User: The target is a DUF7014 domain-containing protein from Pseudomonadaceae.

Target sequence: MALREEAKVLPKDSQLIHETAMQPALEILRTPVFLNANSEFIAALDDYLHRKFGDCVTKCNSSYESVMKVICGQKGFGYSQGDTTSKLLKIIMENAGLEAFWEQPLLIIGTLRNRISTSHGAGEVERFVPEHVAKAVINLTASAIVFLHDHAYKS

Starting binder: DDDDDEEDEFLLMALIITLYFNAINGGLDPKIVLDFLDEREEEVPHYSDDFKKFFKEIKKRIKKRIKQ

Computed backbone of the complex, before any changes:
């Protein structure tokens, strides 16, 4: 069995998080500057509905990265289009004053994607992704987008 | 070994982070997060030192949020 931790994500907890996390994230993503991130996130949700859980996780990471690039561009933080998620996050943390404690928690979406696939742009074979893992990644992505947006624009 | 404590640790950490952010974002009662952490505390000694520090710090922060 690839993952045995289905009991760690209770159906009630996941459903509550899904319902309460999604609306604020979607409201942010509907802002015109987030068009690409919104498209990627909606495509991830579509993958989830079609049980394409690996693709779902990959697109969640893409949407998250797109949000970081928009934040950097709008706030005038210097970045390069080729910068990794880790570098983009460090730029935001340094310029918006986010505590170092949050670095590892905010990178976990990329860490999970790497553990599911061999690399960014990996070959044709992906590891099996259970539904509850994909759902946790959706909820984490939505919550992290809201957190970063609120910190960068309201601090 | 059929089980991977490191993988279990990552998934539990991801769930804890999600619950915490939702409490901070106003979509989840922080007492629900504290209850979840209390239920899982017996498992914490089996995980890495980094996870133990993270768990302790998150619990401290959620308690502070409840006081607000």
């Amino acid at each position: 069995m690839a993952l045995r931790e289905e009991a760690k994500v209770l159906p009630k907890d996941s459903q509550l998080i899904h319902e309460t996390a999604m609306q604020p994230a979607l409201e942010i993503l509907r802002t015109p500057v987030f068009l690409n991130a919104n498209s990627e996130f909606i495509a991830a949700l579509d993958d989830y509905l079609h049980r394409k859980f690996g693709d779902c996780v990959t697109k969640c990471n893409s949407s998250y990265e797109s949000v970081m690039k928009v934040i950097c561009g709008q706030k005038g933080f210097g970045y390069s289009q080729g910068d990794t998620t880790s570098k983009l996050l460090k730029i935001i943390m340094e310029n918006a004053g986010l505590e170092a404690f949050w670095e590892q928690p905010l990178l976990i979406i990329g860490t999970l994607r790497n553990r599911i696939s061999t690399s960014h742009g990996a070959g044709e074979v992906e590891r099996f992704v259970p539904e509850h893992v994909a759902k946790a990644v959706i909820n984490l992505t939505a919550s992290a987008i809201v957190f970063l947006h609120d910190h960068a624009y309201k601090s | 070994d059929d089980d991977d404590d490191e993988e279990d640790e990552f998934l539990l950490m991801a769930l804890i982070i999600t619950l915490y952010f939702n409490a901070i974002n106003g979509g989840l009662d922080p007492k629900i997060v504290l209850d979840f952490l209390d239920e899982r505390e017996e498992e914490v000694p089996h995980y890495s030192d980094d996870f133990k520090k993270f768990f302790k710090e998150i619990k401290k922060r959620i308690k502070k949020r409840i006081k607000q």

Reply: All structures and binding outcomes discussed here are computed predictions, not measurements.

User: What does the binder mutation L15E do?

Reply: L15, in the binder's first helix, only grazes target V9 and I17. The calculation favors this candidate, which becomes the baseline. E15 has no steady partner, so contacts don't explain the gain.

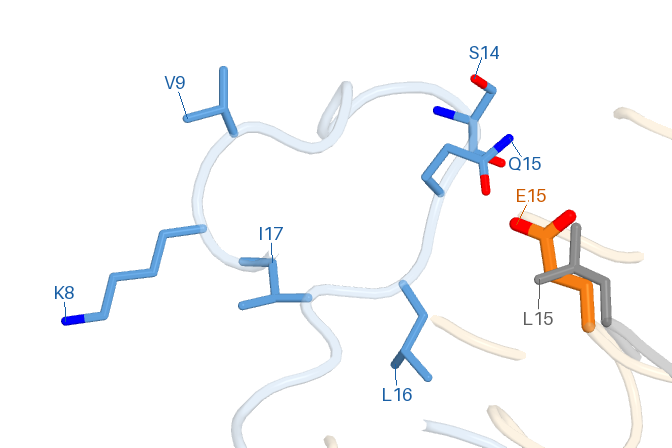
L15E near target V9 and I17, with the old side chain gray, the new one orange and target residues blue. Only one of the repeated predictions is pictured each time, with dashes for its possible hydrogen bonds; the text follows the consensus of the predictions, so the two can differ.

User: What about F10D with Y20F?

Reply: In the same helix, F10 rests against target T111 and R115, and Y20 against W102. This candidate is expected to be a stronger binder, and both mutations are kept. D10 forms a salt bridge with target R115, while F20 stays on W102. Either charge pairing or a less polar ring could be responsible.

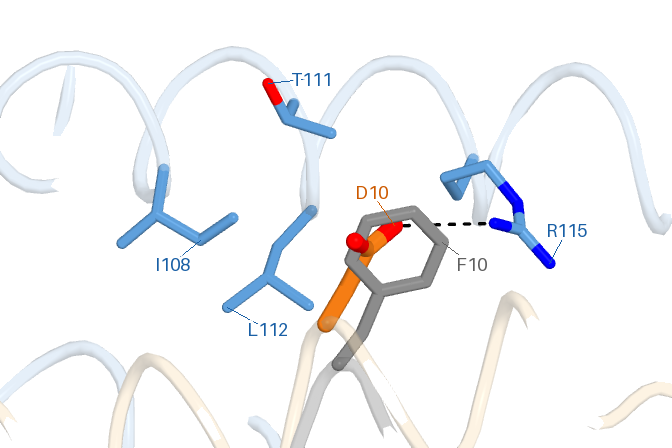
F10D beside target I108, T111, L112 and R115.

User: And F21M with I58V?

Reply: F21 sits in a largely hydrophobic pocket of target W102, L106, S143, A144 and F147. I58, in the binder's third helix, touches target F101 and W102. The pair is strongly disfavored, so the baseline stands. No reliable binding arrangement emerges, perhaps because two hydrophobic contacts are disturbed together.

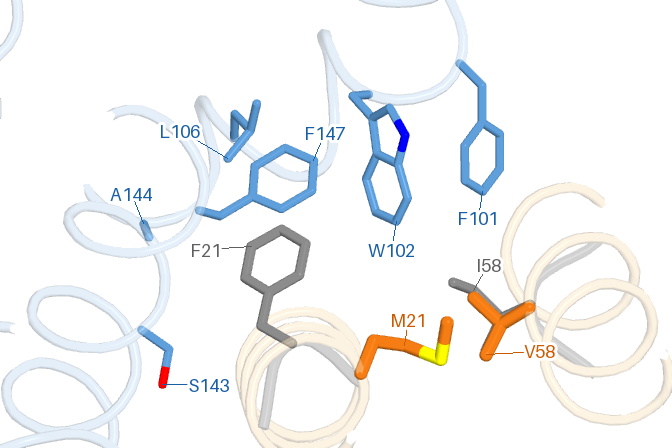
F21M and I58V overlaid on the baseline pose, with target F101, W102 and F147.

User: How does D10L compare?

Reply: D10 holds the salt bridge to target R115. Predicted binding is about the same, and D10 stays. Leucine lies against target I108, T111, L112 and R115, so nonpolar packing may compensate for the lost charge pair.

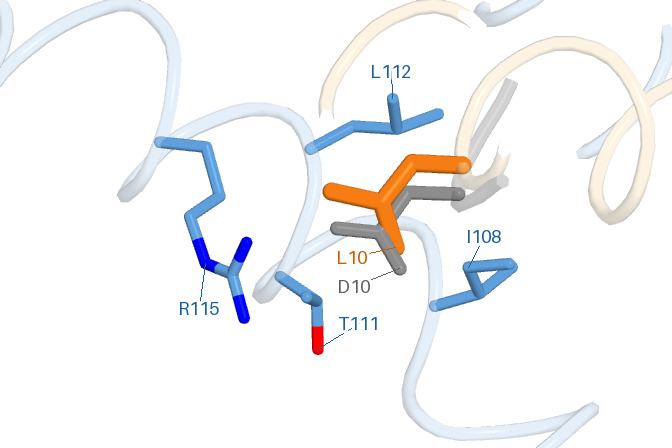
D10L among target I108, T111, L112 and R115.

User: What happens with I17L and L19A?

Reply: Binder I17 touches target P105 and L140, while binder L19 touches the target's own I17. A stronger binder is expected, and both mutations carry forward. L17 additionally reaches target W102, and A19 only brushes target I17, while binder E6 loses its salt bridge to target R115. Leucine's branching may fit better, though the mutations' effects can't be separated.

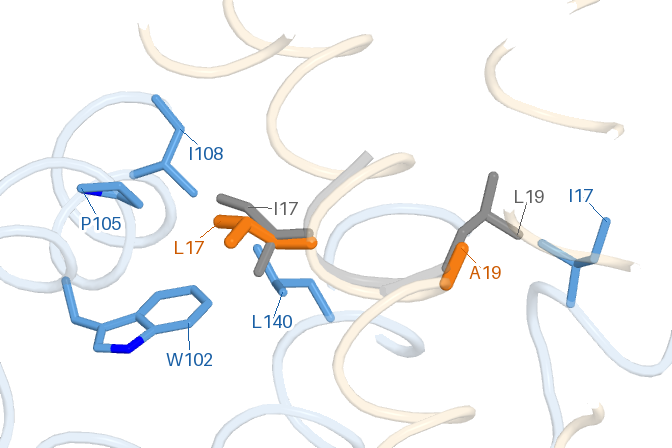
I17L and L19A with target I17, W102, P105 and L140.

User: What about T18N?

Reply: T18, in the first helix, contacts target H18 and N139. The calculation disfavors the mutation, so threonine remains. N18 keeps target N139 and hydrogen-bonds to S143, but binder N22 loses its own bond to that serine. The asparagine may simply take a neighbor's partner while giving up packing on target H18.

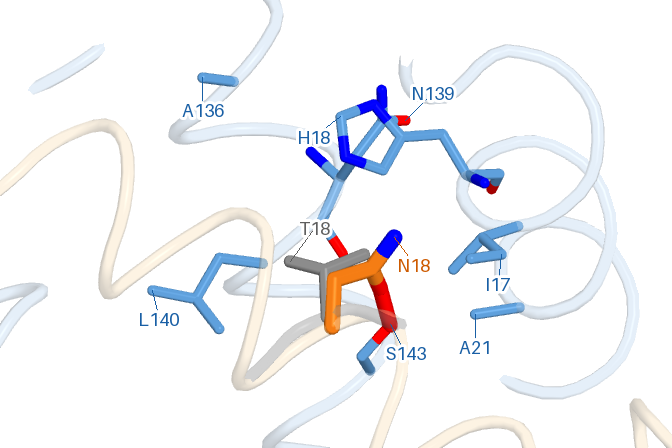
T18N near target H18, N139 and S143.

User: And F21L with N25T?

Reply: F21 fills the pocket, now including target L140, and N25 touches target F147 and D150. This candidate is favored and becomes the baseline. L21 retains target W102, S143, A144 and F147, T25 meets V146 and F147, and binder I24 gains target W102. The pocket apparently needs no aromatic ring, and threonine's methyl group may suit its nonpolar edge.

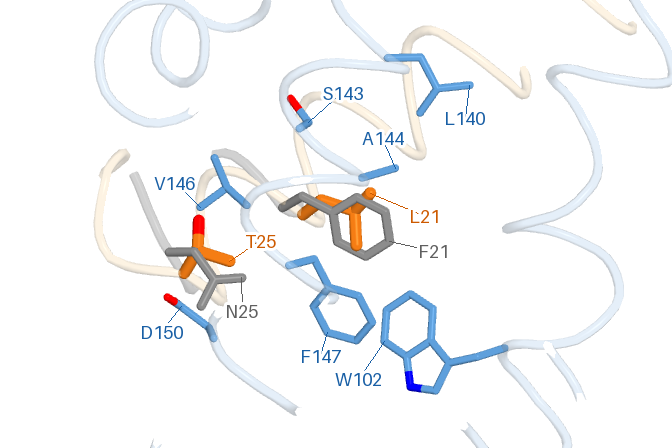
F21L and N25T with target W102, S143, V146 and F147.

User: How do I24L and D38E fare?

Reply: I24 touches target W102 and F147, whereas D38, in the binder's second helix, has no lasting contact. The calculation shows no real preference, leaving the baseline unchanged. L24 keeps only target W102 and E38 finds no partner, so these conservative swaps seem tolerated.

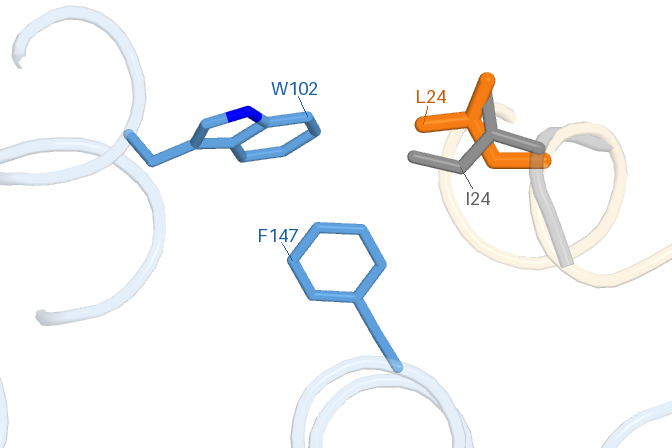
I24L beside target W102 and F147.

User: What about A19Y with T25Y?

Reply: A19 skims target I17 and H18, and T25 lies on V146 and F147. The candidate is expected to be a weaker binder and is dropped. Y19 makes no steady contact, Y25 trades target V146 for D150, and binder L21 loses target A144. The added bulk may unsettle the helix's seating.

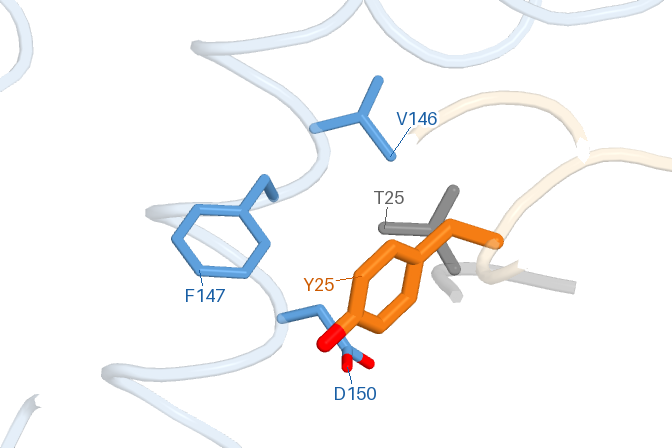
T25Y near target V146, F147 and D150.

User: And T18A with N22F?

Reply: T18 touches target H18, N139 and L140, while N22 hydrogen-bonds to target T20, S143 and the I17 backbone. The calculation disfavors the pair, and neither is kept. A18 loses target H18, and F22 lies against target I17, A21, N139 and S143. Its ring cannot replace those hydrogen bonds, which may be part of the cost.

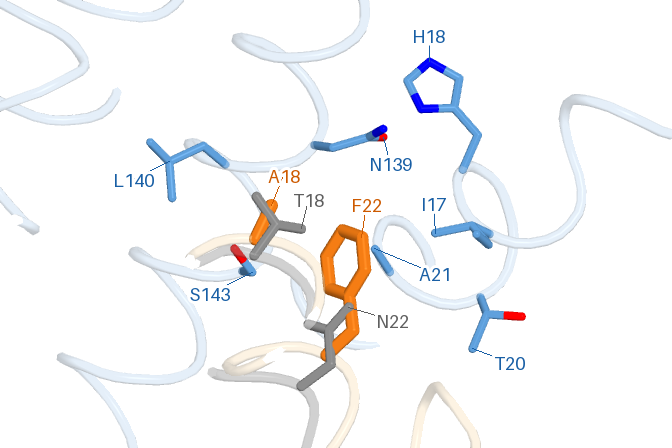
T18A and N22F with target H18, T20, N139 and S143.

User: What do E6L and F20R do?

Reply: E6, in a binder loop, hardly reaches target R115, while F20 rests on W102. A much weaker binder is expected, so the baseline holds. The candidate cannot be placed confidently on the target. Putting a charge where a ring met tryptophan is a plausible cause, though E6L could contribute.

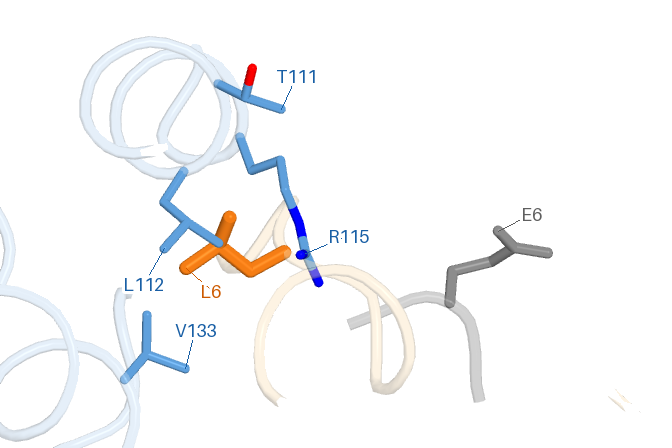
E6L overlaid on the baseline pose, near target T111, L112, R115 and V133.

User: How about E15V with F54I?

Reply: E15 has a backbone hydrogen bond with target H18, and F54, in the binder's third helix, touches target P105. This candidate is neither favored nor disfavored, and isn't adopted. V15 leans on target H18 and I54 meets F101, Q104 and P105, but binder I58 loses target F101. Gains and losses may cancel.

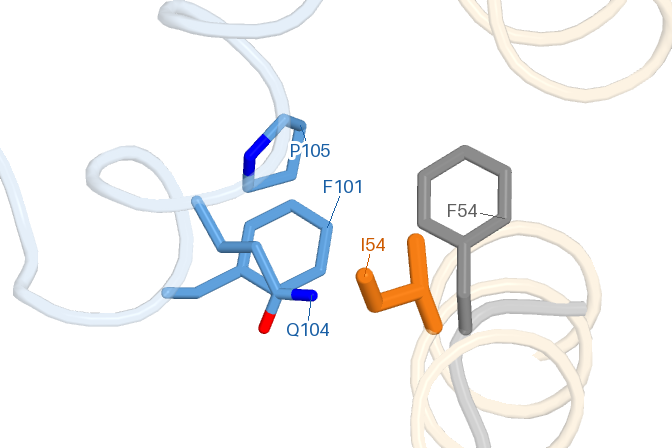
F54I beside target F101, Q104 and P105.

User: And L17F with L28T?

Reply: Binder L17 contacts target W102, P105 and L140, and loop residue L28 touches target I17. The pair is disfavored and set aside. F17 exchanges target L140 for L106, while T28 adds a hydrogen bond to target T20. The ring might fit less well, but the contacts give no clear explanation.

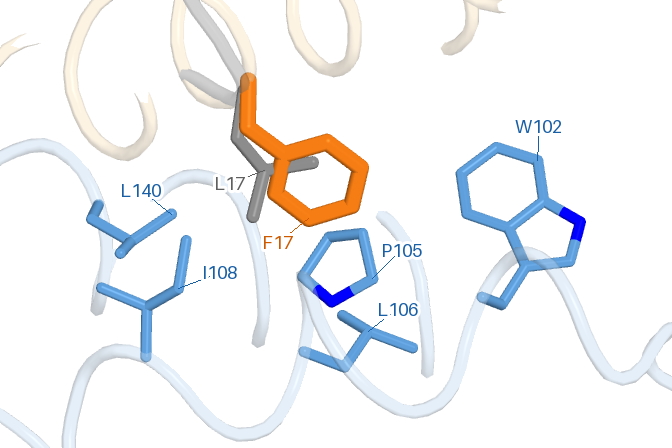
L17F among target W102, P105, L106 and L140.

User: What about L21N with G27T?

Reply: L21 occupies the pocket at target W102, S143, A144 and F147, and G27 grazes T20. The calculation strongly disfavors this candidate, so the baseline stays. The binder shifts, with N21 hydrogen-bonding to the target's S143 backbone but leaving W102 and A144. T27 still only grazes target T20. A polar amide probably suits this pocket poorly.

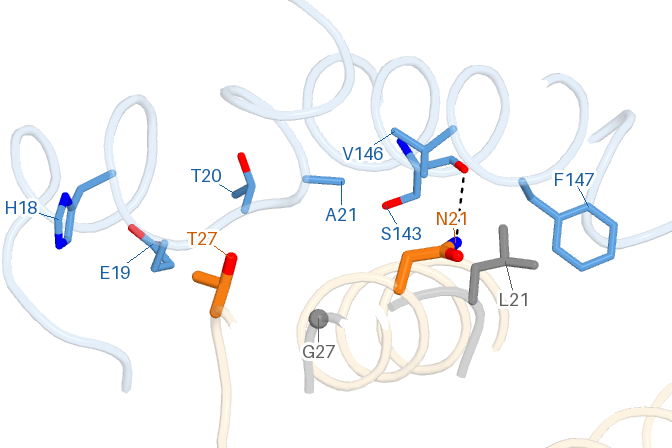
L21N and G27T with target T20, S143 and F147.

User: How do N22D and G26V compare?

Reply: N22 hydrogen-bonds to target T20, S143 and the I17 backbone, while G26, ending the first helix, has no steady contact. The result is expected to be a stronger binder and becomes the baseline. D22 keeps only the bond to target S143, and V26 covers target T20, A21 and P24. Binder D8 also gains a salt bridge to target R115. The new packing may outweigh the lost bonds, though neither mutation is tested alone.

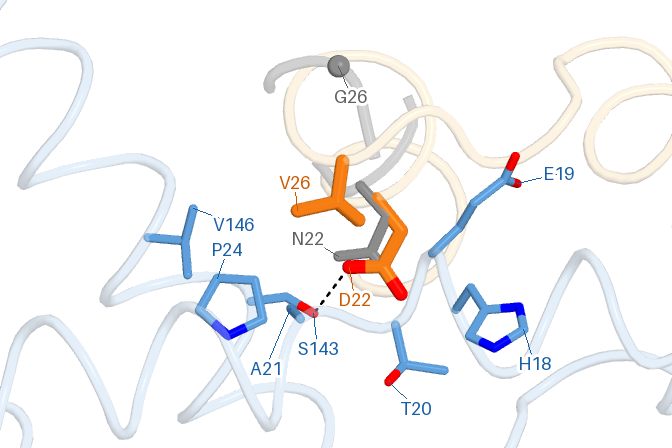
N22D and G26V near target T20, A21, P24 and S143.

User: And L21N with L28K?

Reply: L21 still fills the pocket, and L28 now just brushes target E19. Binding is expected to be far weaker, and both mutations are discarded. No dependable pose emerges. Both candidates containing L21N fare badly, which points toward the loss of leucine.

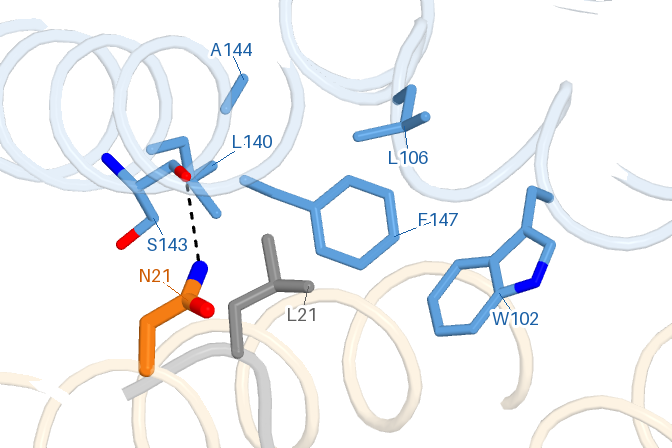
L21N overlaid on the baseline pose, among target W102, S143, A144 and F147.

User: What about L21Y with I32W?

Reply: L21 contacts target W102, S143, A144 and F147, and I32, in the binder's second helix, touches target L10. The calculation heavily disfavors the pair, leaving the baseline in place. Y21 adds target L106 and L140, but binder L17 loses target W102 and L106, and W32 has no steady partner. Since phenylalanine fits at 21, burying tyrosine's hydroxyl or losing I32 seems a likelier cause than the ring itself.

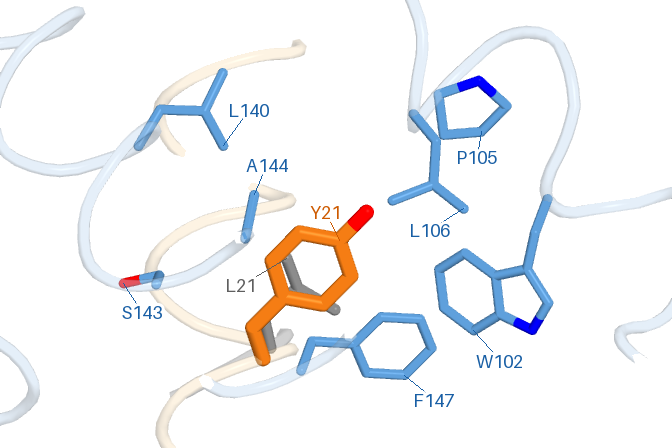
L21Y among target W102, L106, L140 and F147.

User: What do D8E and I58V do?

Reply: Loop residue D8 pairs with target R115, and I58 rests on F101. Expected binding is essentially unchanged, so neither is kept. E8 loses the salt bridge, but binder E6 takes it up, and binder F20 reaches target F101 as V58 draws away. Other residues seem to compensate. This also hints that F21M drives the earlier loss alongside I58V.

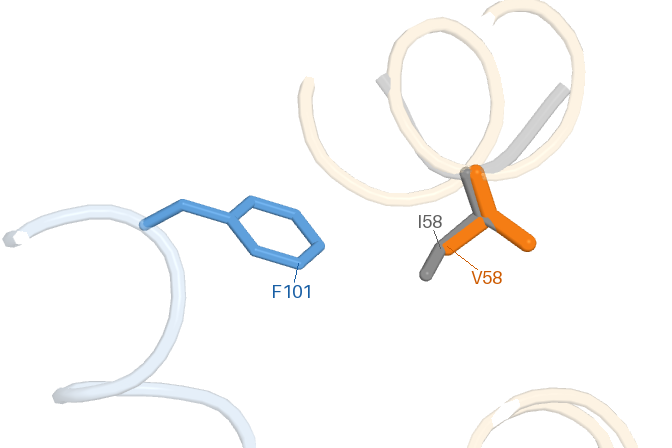
I58V beside target F101.

User: And D22H with F54R?

Reply: D22 hydrogen-bonds to target S143, and F54 lies against F101 and P105. This candidate is strongly disfavored, and the baseline is retained. There is no trustworthy pose to inspect. Disrupting the hydrogen bond or bringing a charge to a nonpolar patch could each be responsible.

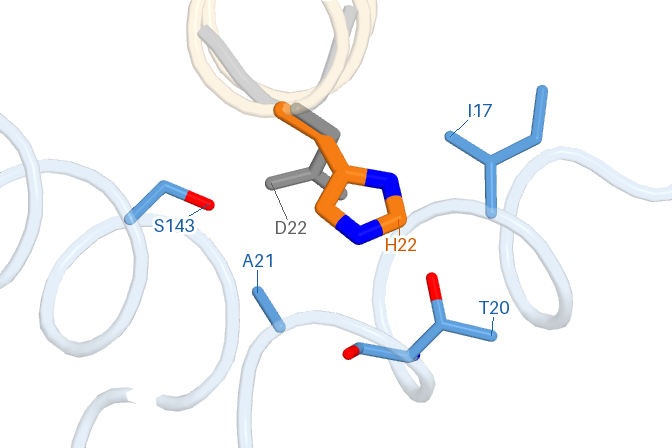
D22H overlaid on the baseline pose, near target I17, T20, A21 and S143.

User: Which design comes out best, and what does this target want?

Reply: The best carries F10D, L15E, I17L, L19A, Y20F, F21L, N22D, N25T and G26V. It is expected to be a far stronger binder than the start, with a confidently predicted interface.

Its sequence: DDDDDEEDEDLLMAEILTAFLDAITVGLDPKIVLDFLDEREEEVPHYSDDFKKFFKEIKKRIKKRIKQ

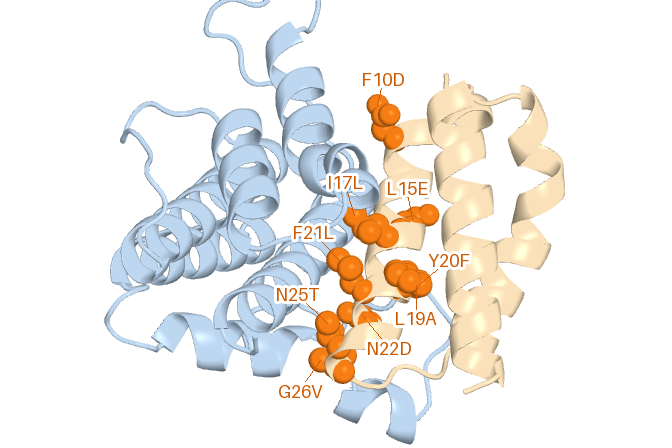
The final complex, with the target pale blue, the binder pale orange and side chains that differ from the start as orange spheres.

The predictions favor a hydrophobic face on the binder's first helix, with L17, F20, L21 and I24 gathered around target W102 and extending to L140 and F147. Position 21 appears especially selective, accepting leucine or phenylalanine. Compact side chains suit the edges, with binder T18 on target N139 and L140, T25 on target V146 and F147, and V26 on target T20, A21 and P24. Binder position 22 does best with a small polar group that hydrogen-bonds to target S143.

Binder F54, E57, I58 and R61 surround target F101, with R61 also pairing with target E99. Acidic binder residues 8 and 10 meet target R115, although leucine serves about as well at 10.

The predictions argue against asparagine at binder position 18. With less certainty, because these mutations come in pairs, they also discourage asparagine, tyrosine or methionine at 21, arginine at 20 or 54, and aromatic rings at 17, 19, 22, 25 or 32.